The target is a gamma-glutamylcyclotransferase AIG2-like domain-containing protein from Alphaproteobacteria, possibly just one domain of it. The site is an exposed stretch of beta strand, flanked by arginines and a helical patch.

Target sequence: MTLHFAYGSNMDRAMMRRRCPGAQEAGRAVLDGFRTIVNDDGLITAVRAPGVCVHGVLWRIGVRDRAALNAYEGLDVGLYRAVTLPVCFCDGRGGAPGGARVRALLYLARSSRRGRPKPGYLPLVLDAARAASLPDGYVAALARLGPAGFFGTRARDIGEFSGEVSGGLS

Starting binder, a 74-residue minibinder: MRTEEIEGALETLEDRYDVLAIVELDARDRIEGYRVTAPADADDDLEDDVRSILRGEPEIENGEDTIEIVIDRN

Predicted starting complex, target first:
């Protein structure tokens, strides 16, 4: 069994159920010393940022599920790379680390250059983060990775449309 | 080196030097290498301990406030 730390679309329960039928939620966790970004391929990744942390969900997965994730993350075409590194369990809904340090599998994009998210991608990640009860402040920080004003000033300036571009993303 | 020995070695480095040890994997979950992130003023012994404990020839990558000690496992 492997612990997988999900901090992007793999936090979504419905998607994980489809990709990894054997996956079981193991709780919330934080990756200390990293910051979430959107890269120039429009994908979420994490980069070093002392004093910052990434919030996510731990999944307990088996060998078949791990192989499926490696294929989905595009390891063979160099989109993401698989790594293991320590994360800390969160004991409470406040998101503060207080639990055990564990080594977990996660996927980091090979490009760390900043860019804009693919259409519909960020709303999916935000919904998953809210459903996992990640801290409101962290969810707000994730929302700021999107186009300025799309979920703020510009969206209101253009009209009252919620402008939903989300859907079944993967 | 066995998986349990590798994890123990990584914990030893992380505790002794207050560093972050990353294991890089290929698509078949084989170890491609190690990346140890340390402050730029890290103890001079760190590189030698990384070499001996993780059994590889390290390369140093310098950042602004950090160094990264990298071992490529082939």
């Amino acid at each position: 069994m492997t612990l997988h730390f999900a901090y992007g679309s793999n936090m979504d329960r419905a998607m994980m159920r489809r990709r990894c039928p054997g996956a079981q939620e193991a709780g919330r966790a934080v990756l200390d010393g990293f910051r979430t970004i959107v890269n120039d391929d429009g994908l979420i990744t994490a980069v070093r940022a002392p004093g910052v942390c990434v919030h996510g969900v731990l999944w307990r997965i088996g060998v078949r599920d791990r192989a499926a994730l490696n294929a989905y993350e595009g390891l063979d075409v160099g989109l993401y790379r698989a790594v293991t590194l320590p994360v800390c369990f969160c004991d409470g809904r406040g998101g503060a680390p207080g639990g055990a340090r564990v080594r977990a599998l996660l996927y980091l994009a090979r490009s760390s250059r900043r860019g804009r998210p693919k259409p519909g991608y960020l709303p999916l990640v935000l919904d998953a983060a809210r459903a996992a009860s990640l801290p409101d402040g962290y969810v707000a920080a994730l929302a700021r990775l999107g186009p300025a004003g799309f979920f703020g000033t510009r969206a209101r300036d253009i009209g009252e449309f919620s402008g939903e571009v989300s859907g079944g993303l993967s | 080196m066995r998986t349990e020995e590798i994890e123990g070695a990584l914990e030893t480095l992380e505790d002794r030097y207050d560093v972050l040890a990353i294991v890089e994997l290929d698509a078949r979950d084989r170890i491609e290498g190690y990346r140890v992130t340390a402050p730029a003023d890290a103890d001079d012994d760190l590189e030698d301990d990384v070499r001996s404990i993780l059994r590889g020839e390290p390369e140093i990558e310098n950042g602004e406030d950090t160094i990264e000690i990298v071992i490529d496992r082939n």

The binder's first strand pairs with the target's, V23 and L25 making backbone hydrogen bonds to target T84 and A82. Binder L20 and I22 cover a hydrophobic patch formed by target F34, V83, L85 and P86. Around this core, binder E14, E24, D29 and E68 form salt bridges with target R103, R81, R66 and R48, respectively.

Every structure and binding effect here is a computer prediction, not a measurement. Mutations always refer to the binder, and each variant is built on and compared with the running best, initially the starting design.

## Variant 1: positions 10, 22 and 24

With L10→H, I22→T and E24→D, computed binding goes down sharply. No reliable pose emerges, so only the old contacts can guide us. L10, in the first helix, lay against target R103, while I22 covered target V83 and L85, and E24 paired with target R81. Two hydrophobic side chains become polar and an acid gets shorter; any of these could be responsible.

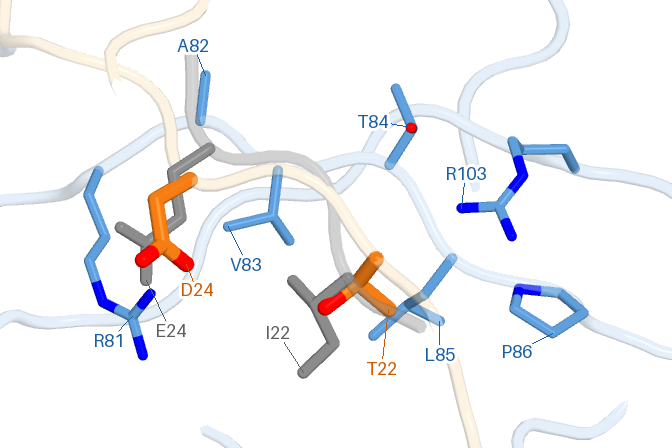
I22→T and E24→D laid onto the earlier pose near target R81, V83 and L85, with old side chains gray, new ones orange and target residues blue. Only one of the repeated predictions is pictured each time, with dashes for its possible hydrogen bonds; the description keeps to bonds found in a majority of the models.

## Variant 2: positions 14, 20 and 25

E14→Y, L20→N and L25→M rank far lower, leaving the binder's placement uncertain. Tyrosine cannot replace the charge E14 offered target R103, and asparagine is a polar substitute for a leucine resting on target F34 and P86. Methionine, beside target A82, seems the gentlest change, but the three effects cannot be separated.

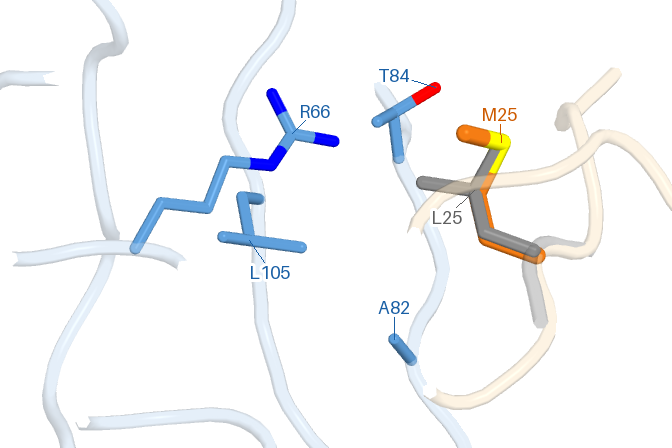
L25→M laid onto the earlier pose, with target R66, A82, T84 and L105.

## Variant 3: positions 10, 14 and 22

The predicted effect of L10→I, E14→S and I22→L is strongly negative, and the complex cannot be modelled with confidence. Serine gives up the salt bridge to target R103. The other two mutations keep their hydrophobicity but move a branch point, which may alter the fit against target R103, V83 and L85.

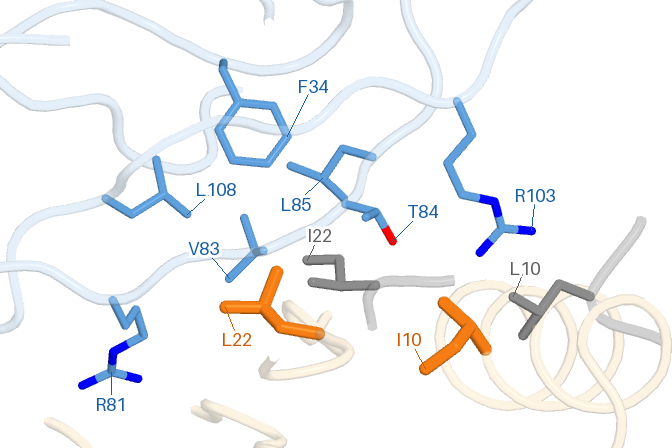
I22→L and L10→I, with target residues including V83, L85 and R103.

## Variant 4: positions 21 and 26

Together, A21→W and D26→V are predicted to diminish binding greatly. No dependable pose remains. A21, in the first strand, hydrogen-bonded to target R103 through its backbone, and tryptophan may crowd that spot. Loop residue D26 only grazed target L75, though valine could change the loop's preferred shape.

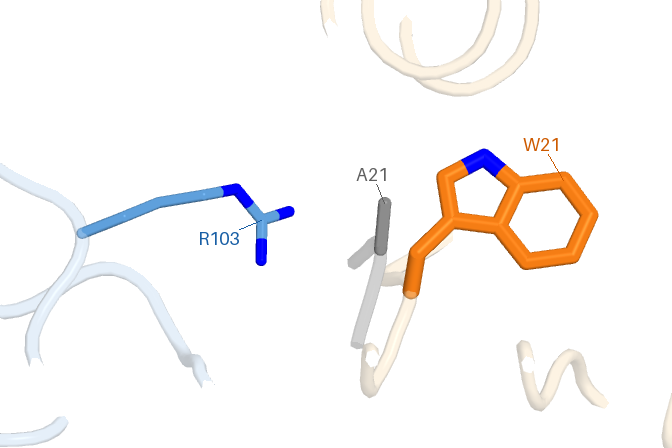
A21→W beside target R103.

## Variant 5: positions 11, 25 and 35

For E11→M, L25→F and R35→E, the design ranks higher. Helix position 11 had no lasting contact, and methionine now lies against target R101 and R103; the long stems of arginines can serve as packing surfaces. F25 keeps the backbone bond to target A82 and rests on target V83 and T84. In the second strand, E35 forms a salt bridge with target R48, which the like-charged R35 merely brushed.

Binder E7 also gains contacts with target T84 and R103. Each mutation plausibly helps, though none is tested alone. All three pass into the new running best.

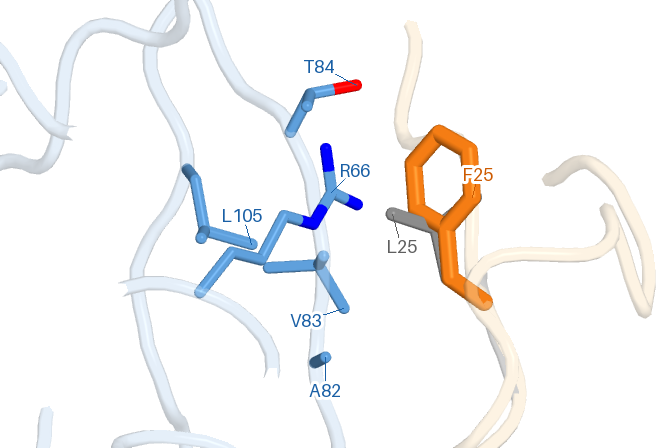
L25→F, with target residues including A82, V83 and T84.

## Variant 6: positions 8 and 32

G8→R and E32→T are predicted to boost binding. The contacts do not explain this: position 8 has no steady partner before or after, and position 32 only loses a faint touch with target R110. Replacing glycine might steady the first helix, and threonine generally suits a strand. Both are carried forward in the running best.

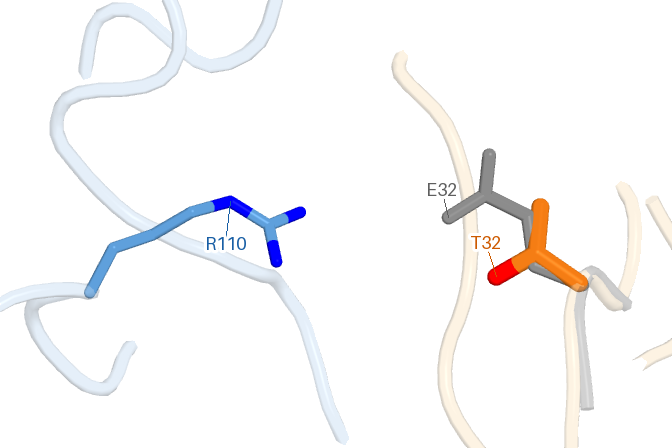
E32→T near target R110.

## Variant 7: positions 15, 28 and 66

Computed binding holds about level with D15→E, R28→N and T66→E. Helix position 15 loses its salt bridge to target R101, while E66, in the fourth strand, gains one to target R48. Loop position 28 stays out of contact. The loss and gain may cancel, or both may matter little. The running best is unchanged.

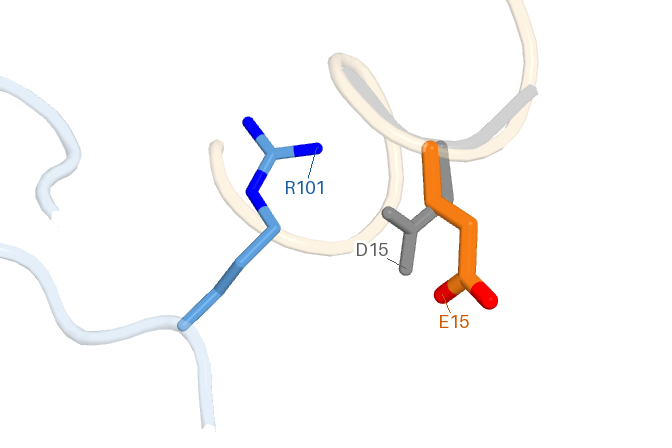
D15→E beside target R101.

## Variant 8: positions 48 and 59

D48→A and E59→T leave the ranking about the same. These positions, in the binder's second helix and third strand, make no sustained contact with the target in either form, which probably explains why their charges are dispensable. Neither mutation is kept.

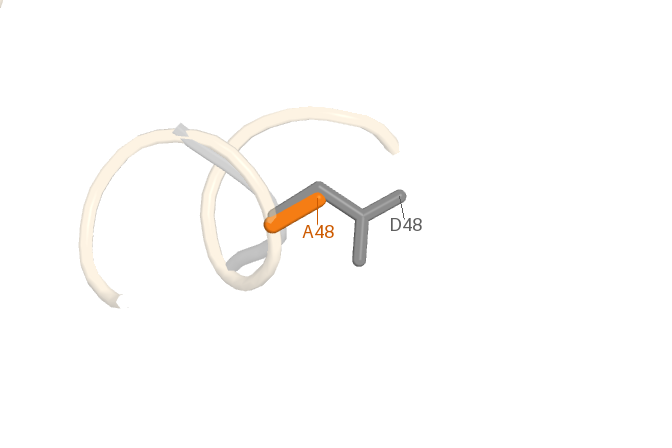
D48→A, with no target residue close enough to be drawn.

## Variant 9: positions 11, 20 and 21

The variant carrying M11→Y, L20→I and A21→L ranks lower. Tyrosine trades methionine's packing on target R101 and R103 for a hydrogen bond to the R103 backbone. I20 still meets target R48 and P86 but no longer F34, and L21 preserves its backbone bond to target R103.

Binder E7 also loses its contacts with target T84 and its salt bridge to R103. Looser packing around the helix and strand is a reasonable reading, and the running best stands.

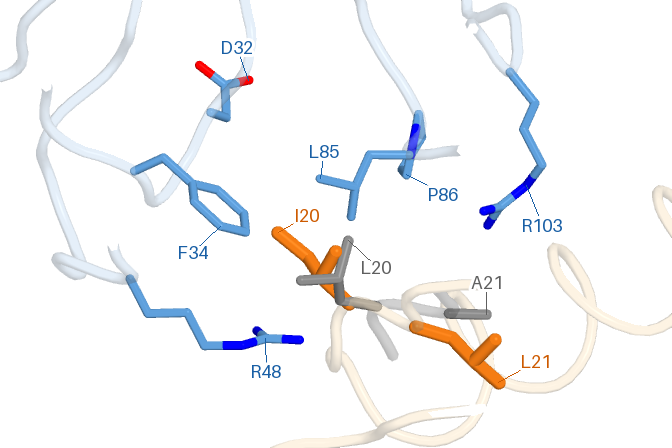
L20→I and A21→L, with target residues including F34, R48, P86 and R103.

## Variant 10: positions 55 and 66

With R55→D and T66→E, the predicted effect is essentially neutral. Loop position 55 does not engage the target, while E66 again pairs with target R48. This time binder D15 is untouched, so the extra salt bridge appears to be worth little, perhaps because exposed charges are already well solvated. Neither is adopted.

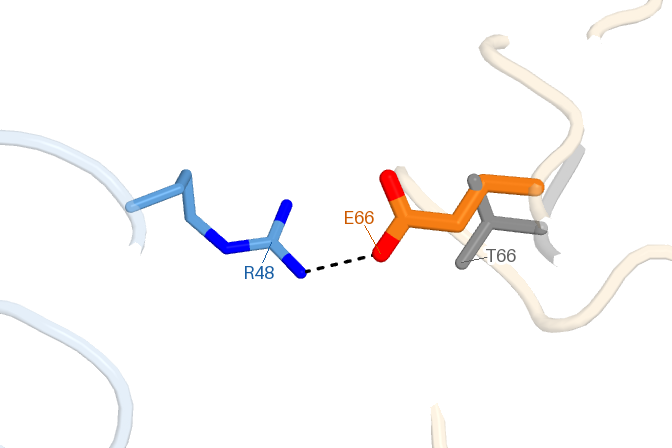
T66→E beside target R48.

## Variant 11: positions 9 and 19

A9→E and V19→M produce no clear change in computed binding, and are not retained. Neither helix position 9 nor loop position 19 holds a contact, before or after. Binder L10 stops packing on target R103, which suggests that this contact is not decisive by itself.

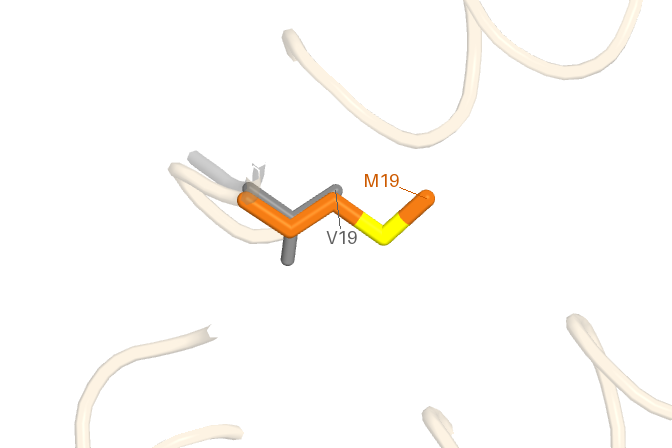
V19→M, with no target residue near enough to appear.

## Variant 12: positions 16, 33 and 58

The design with R16→K, G33→R and P58→V ranks alongside the running best without replacing it. These helix, strand and loop positions have no steady target partners, old or new. Binder E7 loses its packing on target T84, at no evident cost.

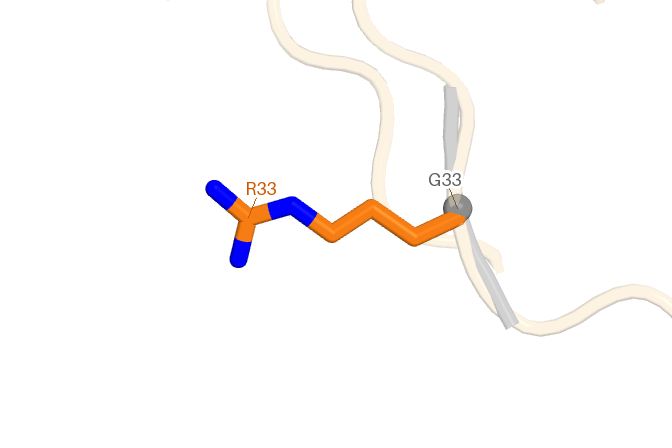
G33→R, with no target residue within drawing range.

## Variant 13: positions 25, 27 and 35

Computed binding goes down with F25→H, A27→I and E35→Q. Histidine retains phenylalanine's contacts and adds a hydrogen bond to target T84. In the loop, I27 extends its packing beyond target L75 to N70 and D76. Glutamine, however, loses the salt bridge of E35, whose partner in the running best is target R81, and binder E7 no longer packs on target T84.

New contacts need not mean a better design. The lost charge, a more polar ring or a crowded loop could each outweigh them, and the mutations are discarded.

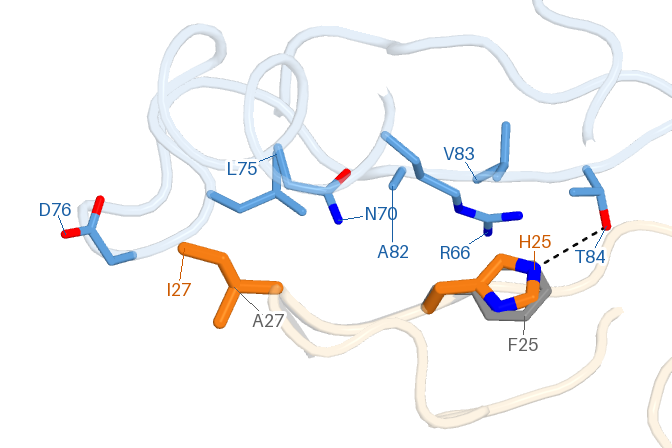
F25→H and A27→I, with target residues including N70, L75, D76, A82 and T84.

## Variant 14: positions 14, 20 and 21

E14→R, L20→T and A21→S have a large negative predicted effect, with no trustworthy pose. In the running best, E14 touches target P86 and bridges both R101 and R103, so arginine would put like charges together. Threonine probably covers target F34, R48 and P86 less well than leucine. Serine could in principle keep the backbone bond at position 21.

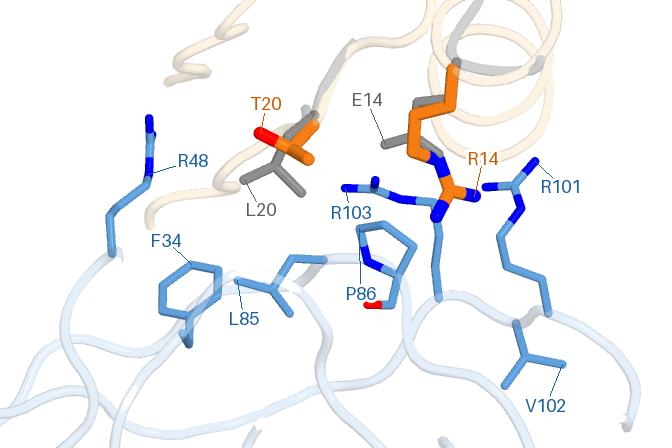
E14→R and L20→T laid onto the earlier pose, with target residues including F34, P86, R101 and R103.

## Variant 15: positions 14 and 20

The pair E14→Q and L20→E ranks much lower, and the binder cannot be placed reliably. Glutamine keeps glutamate's shape but offers no charge to target R101 and R103. Meanwhile, an acid arrives at hydrophobic target F34 and P86. The charge has effectively moved between positions, suggesting that its location matters.

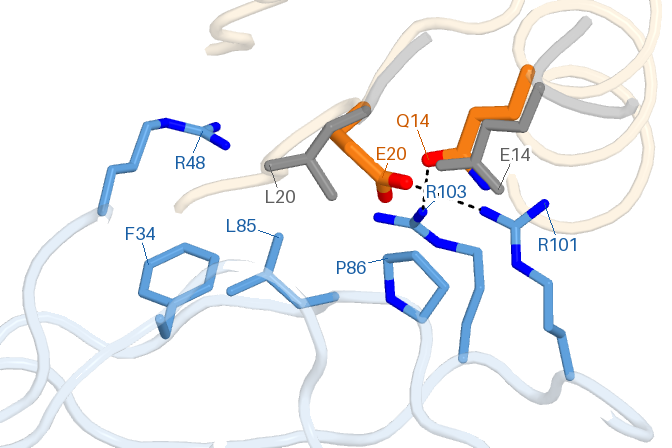
L20→E and E14→Q, with target residues including F34, R48, P86, R101 and R103.

## Variant 16: positions 28 and 53

Predicted binding is much the same after R28→N and I53→V. Neither the loop residue nor the one in the second helix engages the target, in its old or new form. The running best stays as it is.

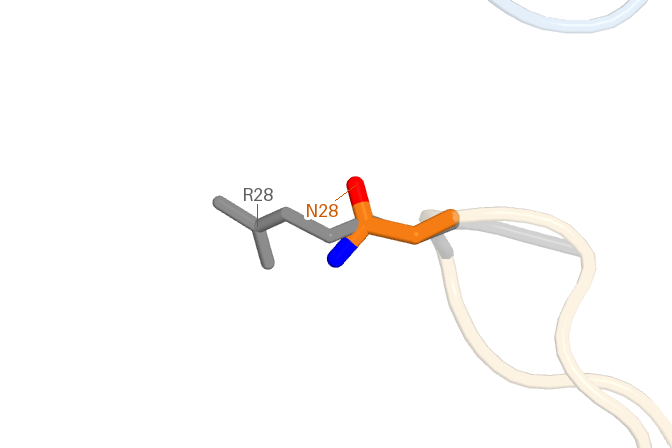
R28→N, with no target residue close enough to show.

## Variant 17: positions 11 and 21

M11→I and A21→W are predicted to diminish binding severely. Isoleucine, shorter and branched, loses methionine's packing on target R101 and R103. W21 keeps the backbone bond and now leans on target R103, but binder E7 loses its salt bridge to that arginine and L10 its packing. Binder L20 also parts from target R48. The bulky ring may displace its neighbors, consistent with variant 4, although neither variant isolates it.

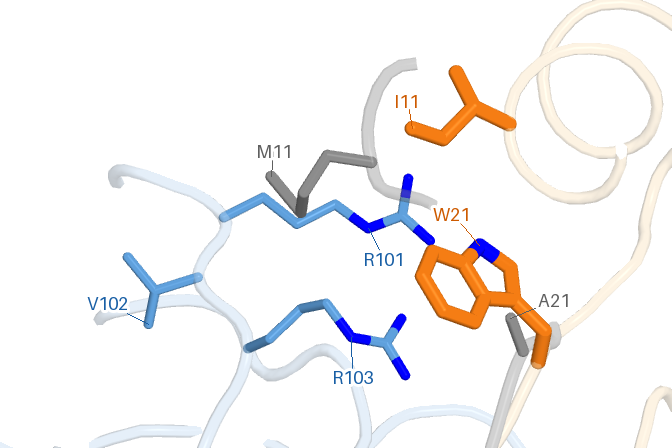
A21→W and M11→I, with target R101, V102 and R103.

## The resulting design

The best design overall is variant 6, which carries G8→R, E11→M, L25→F, E32→T and R35→E. It ranks far higher than the start, and its interface is predicted with confidence.

Final sequence: MRTEEIERALMTLEDRYDVLAIVEFDARDRITGYEVTAPADADDDLEDDVRSILRGEPEIENGEDTIEIVIDRN

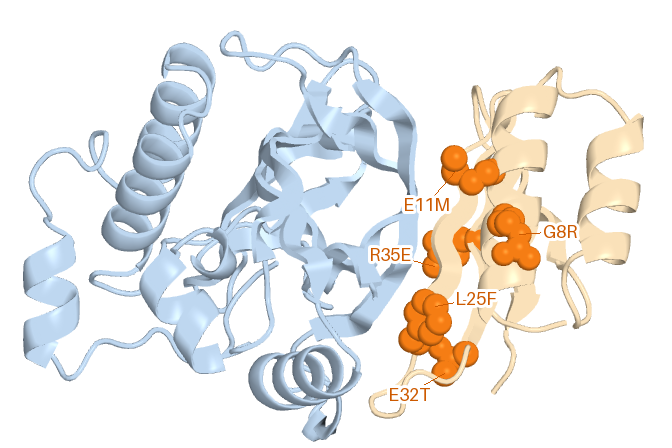
The whole final complex, with the target pale blue, the binder pale orange and side chains that differ from the start as orange spheres.

## What this target wants

The predictions favor a binder strand that pairs with target A82 and T84 through positions 25 and 23, supported by hydrophobic side chains: L20 on target F34 and P86, I22 on V83 and L85, and F25 across A82 to T84. Small residues seem preferable at 21 and 27, whose backbones bond to target R103 and N70.

Around the strand, the favored design meets arginines with acids and flexible packing. Binder E7, E14 and D15 face target R101 and R103, with M11 lying along their stems. Binder E24 pairs with target R81 and R110, E35 with R81, and D29 with R66.

The predictions argue against losing the acid at 14, placing polar residues at 20 or 22, and adding bulk at 21, though these mutations always came with others. An extra salt bridge to target R48 brings no clear computed gain, and most positions away from the interface appear tolerant.